Target, an FHA domain-containing protein from Actinomycetes: MGDVTPEFAGSEIFRSDRYFKVWQYTVGHRRLILRSSRDRPPDTRIEIYFANVDLMLLRPSYDGLVIRRADDEECRQVGLDHGVEVEPGSLFLLGGGLRSFVVSAPPQWQEDEGEMNDPSWFGPLPGTR

Starting minibinder: MFFRAKEGNQVVEINVYYDKEEKEFFLLMRLKPVPLDEDEYSGEEVHVDFIELFDFAEKKYNQ

Structure prediction before any mutation:
């Protein structure tokens, strides 16, 4: 049995009450970072990393963030709305349905003690020499 | 307002716009094929400061 139904489609994969800004996007390998504010001690920094972004629709910031893997119907609808093919399992919703999302490889995240403007925990992005 | 950068045989297009129903600025990024006879800038490392992009779009919208 290799069927992992609860995390297959429609499942929530990340949740935080923190305030996230769209922090950085690098054209090389199409990488996006969302970064939380460190407004209050003992707040840490949280970074969310998306690689191989093919399509994204972003708000300037998110007051609380829930990331959910979209189901096949949602993938099809986004593909129709924007005139692109969206592979099943590659659409990640950032809250509020199809009004904010990223089409990419599965996101990764890390919590660290970095300051707001410190380099990313995920290191230099490809293309930096 | 939009921004274009080349990456290999593809172009990254970023469009920042205001959605009247949501009453908020949005950023839409799409990956498109490079036109055959295009003199686009190289799609090297480009860091996008979304705060500055949204600020610029808001100022242009309110002019």
């Amino acid at each position: 049995m290799g069927d992992v139904t609860p995390e297959f489609a429609g499942s929530e994969i990340f949740r935080s009450d923190r305030y996230f800004k769209v922090w950085q996007y690098t054209v090389g390998h199409r990488r996006l970072i969302l970064r939380s504010s460190r407004d209050r001690p003992p707040d840490t920094r949280i970074e969310i990393y998306f690689a191989n972004v093919d399509l994204m629709l972003l708000r300037p910031s998110y007051d609380g963030l829930v990331i959910r893997r979209a189901d096949d119907e949602e993938c099809r609808q986004v593909g129709l709305d924007h005139g692109v093919e969206v592979e099943p399992g590659s659409l990640f919703l950032l809250g509020g349905g199809l009004r904010s999302f990223v089409v990419s490889a599965p996101p990764q995240w890390q919590e660290d003690e970095g300051e707001m403007n410190d380099p990313s925990w995920f290191g230099p992005l490809p293309g930096t020499r | 307002m939009f921004f274009r950068a080349k990456e290999g045989n593809q172009v990254v297009e970023i469009n920042v716009y205001y959605d009247k129903e949501e009453k908020e600025f949005f950023l839409l990024m799409r990956l498109k094929p490079v036109p055959l006879d295009e003199d686009e800038y190289s799609g090297e490392e480009v860091h996008v400061d979304f705060i500055e992009l949204f600020d610029f779009a808001e100022k242009k919208y309110n002019q």

All structures and effects described here come from a prediction model, and real binding may differ.

Binder A5 rests against target V27, while I51, in the binder's helix, has no steady contact. Would I regret ordering A5F/I51Q?

Result: No, predicted binding improves. F5 still meets V27, and Q51 hydrogen-bonds to the backbone of target V22 and P60. Those bonds may explain the gain, but neither mutation is tested alone. This design becomes the template, the best so far and the basis for further mutations.

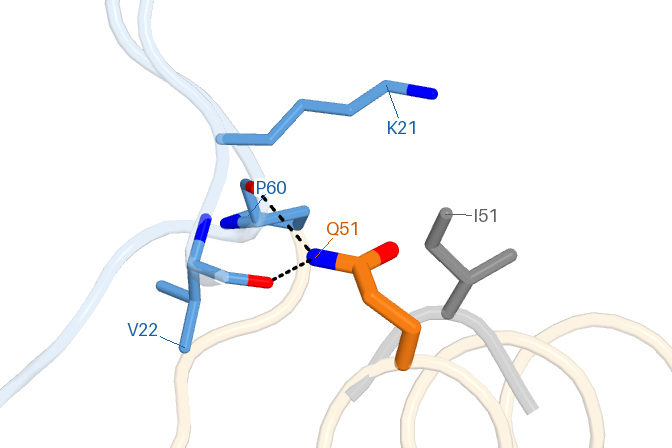
I51Q, with the old side chain in gray, the new one in orange and target K21, V22 and P60 in blue. Throughout, dashed lines are the polar contacts of just the one model drawn; a bond that most other predictions lack is treated as absent in the text.

L31, on the binder's third strand, touches target R30 and D54 and pairs with the D54 backbone. Would L31K be worth keeping?

Result: No, modelled binding declines. K31 retains those contacts but brings a positive charge close to target R30, which probably repels it.

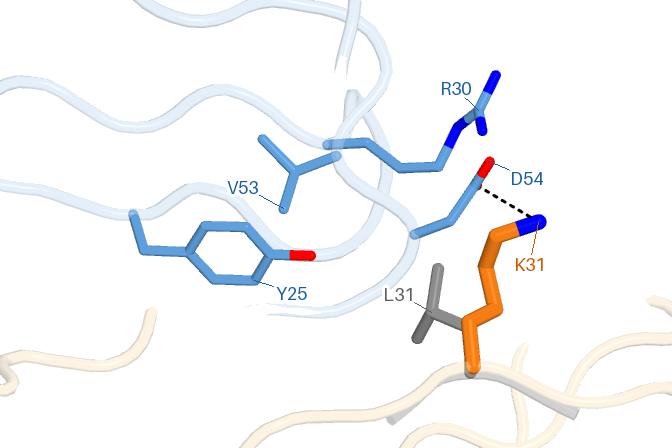
L31K beside target Y25, R30, V53 and D54.

Binder loop residue E21 grazes target R99, and third-strand F26 lies against target L57 and R59. Will E21S/F26Q bind worse?

Result: Yes, it is predicted to. S21 has no steady contact, Q26 only brushes the target, and binder E22 loses its salt bridge to target R59. Losing the aromatic packing is a plausible cause, though the two effects cannot be separated.

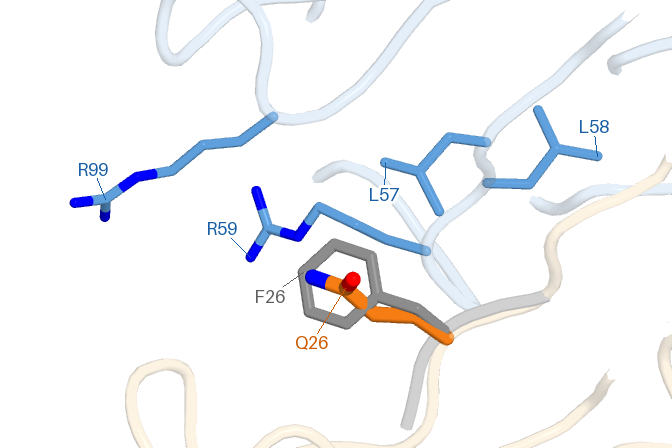
F26Q beside target L57, L58, R59 and R99.

E24, on the binder's third strand, forms a salt bridge with target R59 and touches target P60. Is E24Q an order I'd regret?

Result: Not really; predicted binding is about the same. Q24 hydrogen-bonds to R59 and stays against P60, suggesting that the charge is dispensable. The template keeps E24.

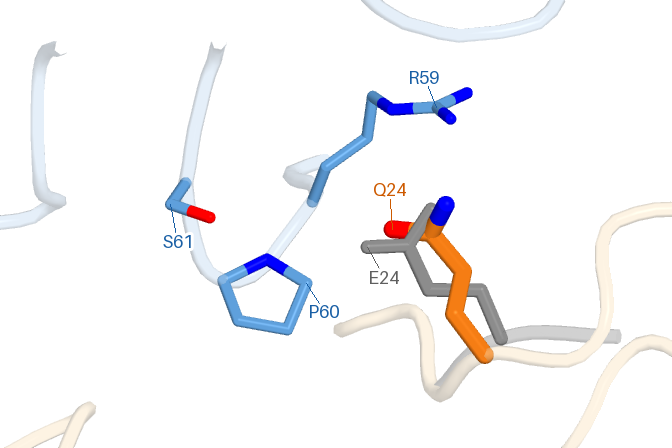
E24Q beside target R59, P60 and S61.

Binder L28, also on the third strand, sits against target L57 and H82. If L28W were adopted, would it be worth keeping?

Result: Not especially; computed binding barely changes, so L28 stays. W28 contacts target L55 and L57 and hydrogen-bonds to H82. There seems to be room for a large ring, but no reward for it.

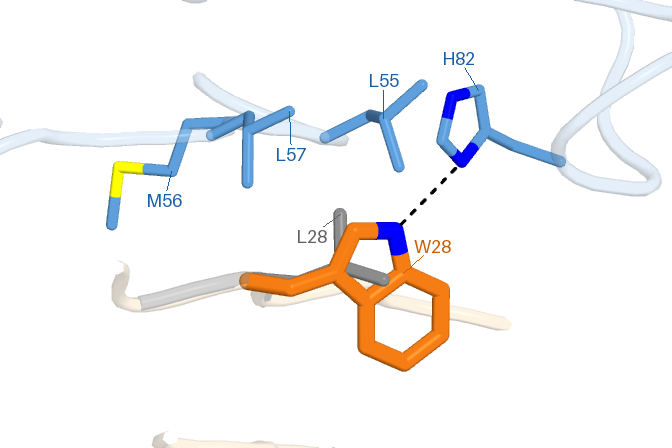
L28W beside target L55, M56, L57 and H82.

In the template, second-strand V12 makes only glancing contact with target V27. Is V12A going to bind worse?

Result: No, it is expected to bind better, and A12 joins the template. Alanine settles against V27, while binder E7 gains a hydrogen bond to the backbone of target G28. The smaller side chain may let the surfaces fit more closely.

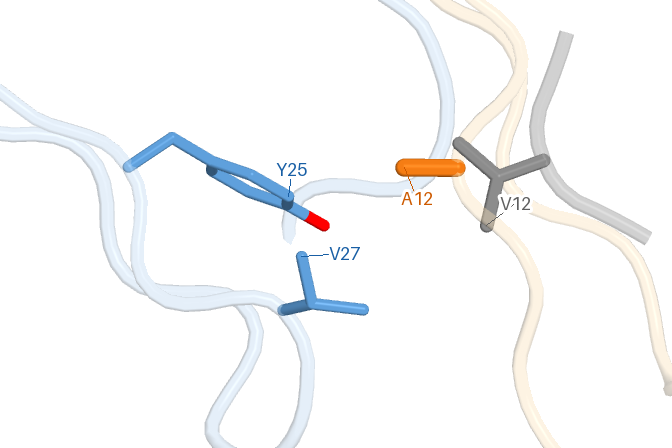
V12A beside target Y25 and V27.

Binder E24 still touches target P60 and pairs its charge with target R59. Would I regret ordering E24Q on this updated template?

Result: Not really; modelled binding is again essentially unchanged, and E24 remains. This time Q24 keeps only the P60 contact, further suggesting that this salt bridge adds little.

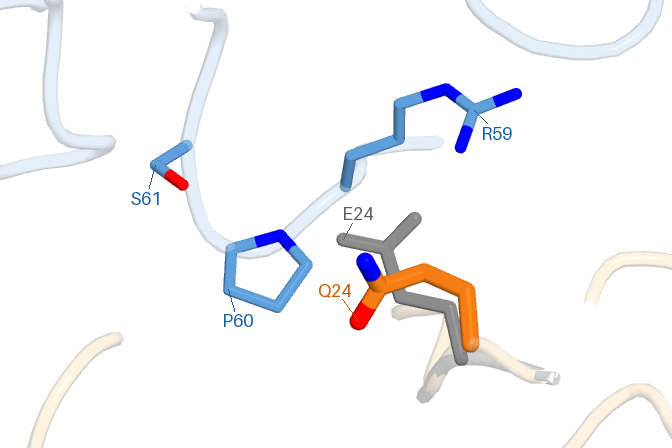
E24Q with target R59, P60 and S61.

Binder A12 nestles against target V27. Would A12T be worth adopting?

Result: No, predicted binding falls sharply. T12 only skims target Y25 and V27, and binder E7 loses contact with V27. Threonine, like valine, branches near the backbone and may fit poorly here, and its hydroxyl probably suits the hydrophobic surroundings badly too.

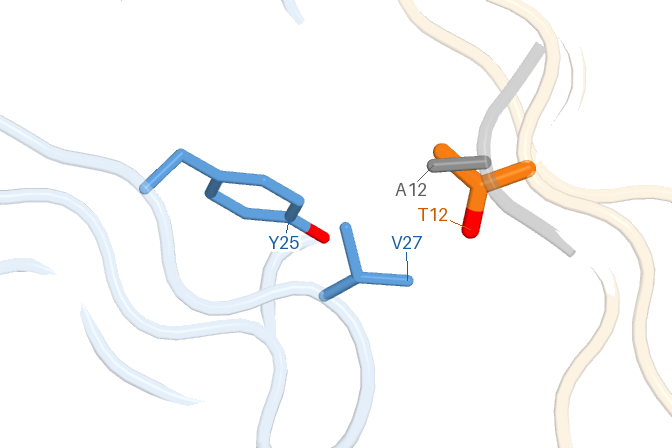
A12T beside target Y25 and V27.

Binder loop residue E22 forms salt bridges with target R59 and R99, while third-strand L27 touches target L58 and bonds to its backbone. Will E22W/L27W bind worse?

Result: Yes, according to the prediction. W22 lies against R99 without the salt bridges. W27 keeps the backbone bond and spreads to target V22, R59 and P60, but binder Q51 loses its hydrogen bonds to V22 and P60. Either set of lost polar contacts could outweigh the added packing.

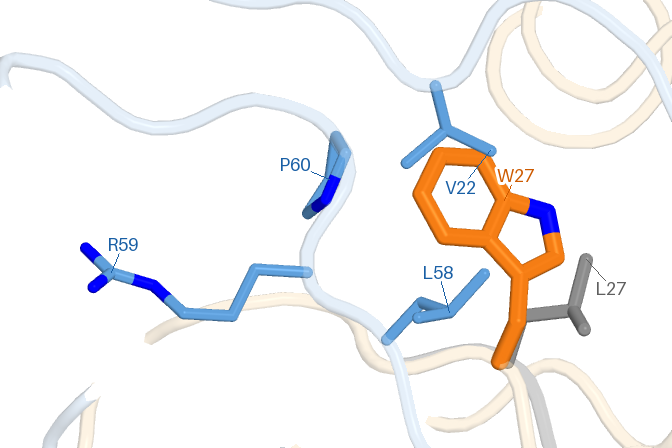
L27W beside target V22, L58, R59 and P60.

Y17, on the binder's second strand, leans on target L57. Is Y17F something I'd regret ordering?

Result: Not really; expected binding holds level, and the template keeps Y17. F17 makes the same contact, so the hydroxyl appears unimportant.

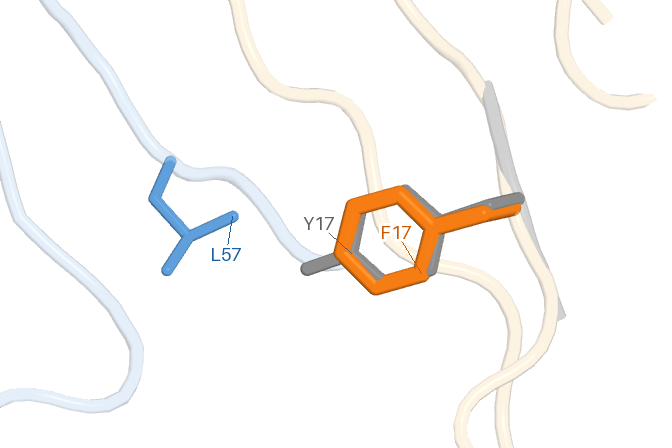
Y17F beside target L57.

Binder D19, on the second strand, forms a salt bridge with target R99. Third-strand M29 sits among target Y25, V53, D54 and M56 and pairs with the M56 backbone. Would D19Y/M29I be worth keeping?

Result: No, computed binding declines steeply. Y19 gives up the salt bridge and merely grazes target L57. I29 keeps the backbone bond and touches target M56 and L58, but no longer reaches Y25, V53 or D54. The lost charge, the shorter branched side chain or both may be responsible.

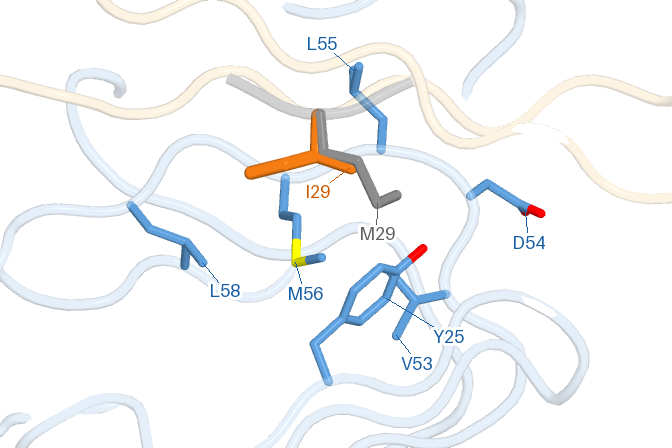
M29I beside target Y25, V53, D54, L55, M56 and L58.

Binder F26 covers target L57 and R59, and binder M29 reaches target Y25, V53, D54 and M56. Is F26Q/M29R going to bind worse?

Result: Yes, far worse in the prediction. The binder cannot be placed reliably, so its new contacts are unknown. Putting polar side chains at both hydrophobic positions may remove too much of the interface's core.

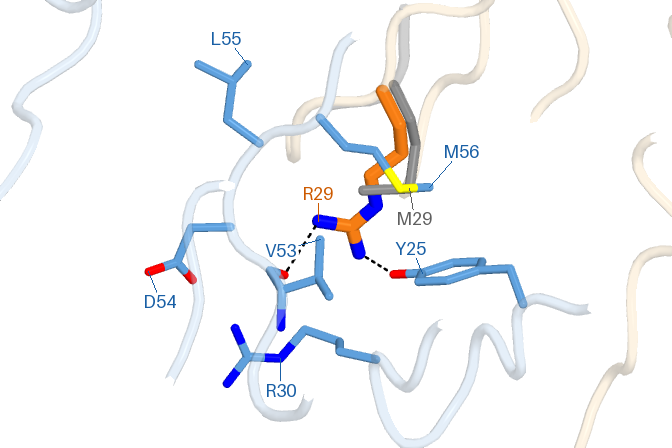
M29R with target Y25, R30, V53, D54, L55 and M56.

Binder M29 occupies the largely hydrophobic patch around target Y25, V53 and M56. Would I regret ordering M29Q alone?

Result: Probably; predicted binding gets worse. Q29 keeps the backbone pairing, touches Y25 and M56 and hydrogen-bonds to Y25, but loses target V53 and D54. The new bond apparently cannot make up for methionine's nonpolar fit.

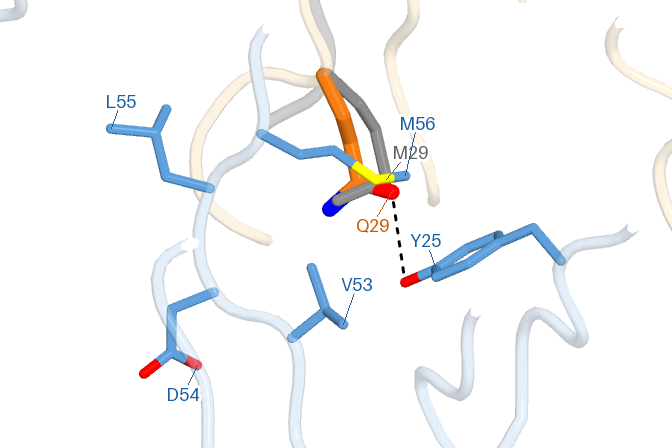
M29Q beside target Y25, V53, D54, L55 and M56.

Binder L27 meets target L58 through both packing and a backbone hydrogen bond. If L27G were adopted, would it earn its place?

Result: Not especially; modelled binding hardly moves, and L27 stays. Glycine retains the backbone bond, which suggests that strand pairing matters more here than the side chain.

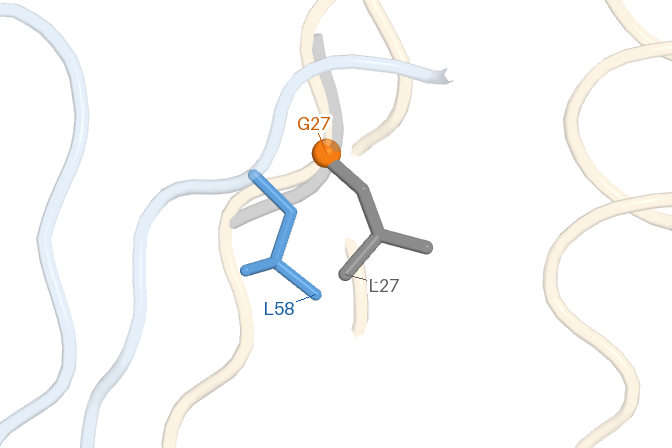
L27G beside target L58.

Binder L31 still lies against target R30 and D54 in the template carrying A12. Will L31K bind worse in this setting?

Result: Yes, it is again predicted to. K31 now forms a salt bridge with D54 but remains near the positive R30, and binder D19 loses its bridge to target R99. Repulsion is a likely reason in both lysine designs.

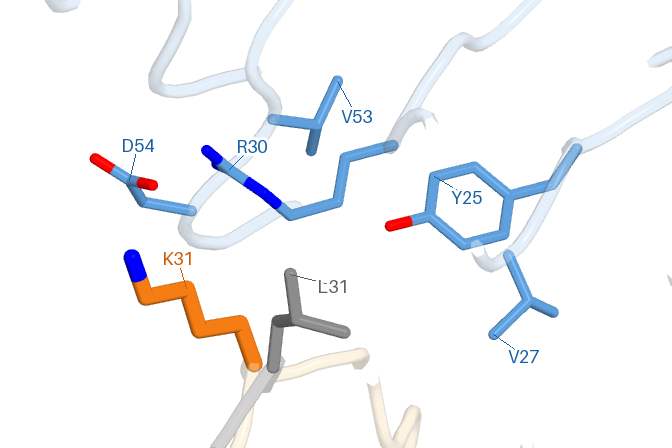
L31K beside target Y25, V27, R30, V53 and D54.

E45, in a binder loop, touches target H29 and hydrogen-bonds to it. Is E45L an order I'd regret?

Result: Probably; expected binding weakens. L45 contacts target P126 instead, and binder D19, L27 and M29 each lose an interaction. Leucine's side chain cannot hydrogen-bond to the histidine, which may account for the decline.

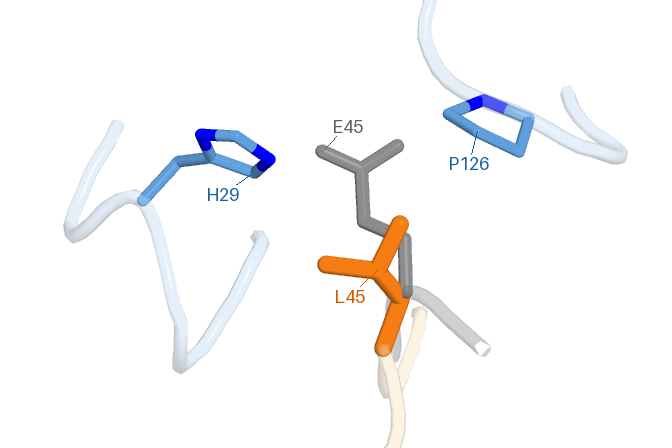
E45L with target H29 and P126.

F50, in the binder's helix, rests among target V22, Y25, L32, M56 and L58. Would F50L be worth keeping?

Result: Yes, predicted binding improves, and L50 enters the template. It lies along target V22, W23, Q24 and Y25 and forms a backbone hydrogen bond with W23, while binder F54 gains contact with V22. The smaller side chain probably lets the helix approach this target strand closely enough to bond.

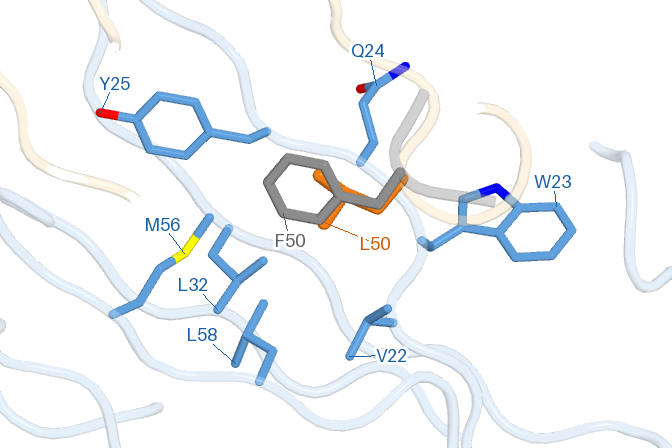
F50L beside target V22, W23, Q24, Y25, L32, M56 and L58.

The best design overall carries A5F/V12A/F50L/I51Q, has a confidently modelled interface and is predicted to bind far better than the start: MFFRFKEGNQVAEINVYYDKEEKEFFLLMRLKPVPLDEDEYSGEEVHVDLQELFDFAEKKYNQ

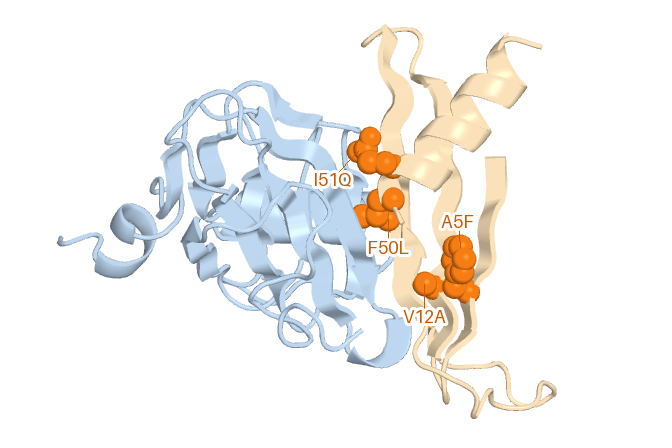
The whole final complex, with the target in pale blue, the binder in pale orange and side chains that differ from the start as orange spheres.

What does this target want from a binder? The predictions favor backbone pairing along two stretches of its surface. Binder positions 27, 29 and 31 pair with target L58, M56 and D54, while positions 46, 48 and 50 pair with target V27, Y25 and W23.

On that framework, they favor nonpolar binder side chains of the appropriate size: alanine at 12 against target V27, leucine at 50 along target V22 to Y25, methionine at 29 and leucine at 31. Among polar contacts, they favor binder E45 bonding to target H29. Binder F26, Q51 and the acidic D19 and E22 near target R99 also belong to the preferred interface, although each is changed only alongside another mutation. Binder positions 17, 24, 27 and 28 tolerate the single substitutions tried.

The predictions argue against a branched or polar side chain at binder position 12, a polar one at 29, a positive charge at 31 beside target R30, and leucine at 45. They also give no reason to add bulk for the sake of extra contact, especially where it costs existing hydrogen bonds or salt bridges.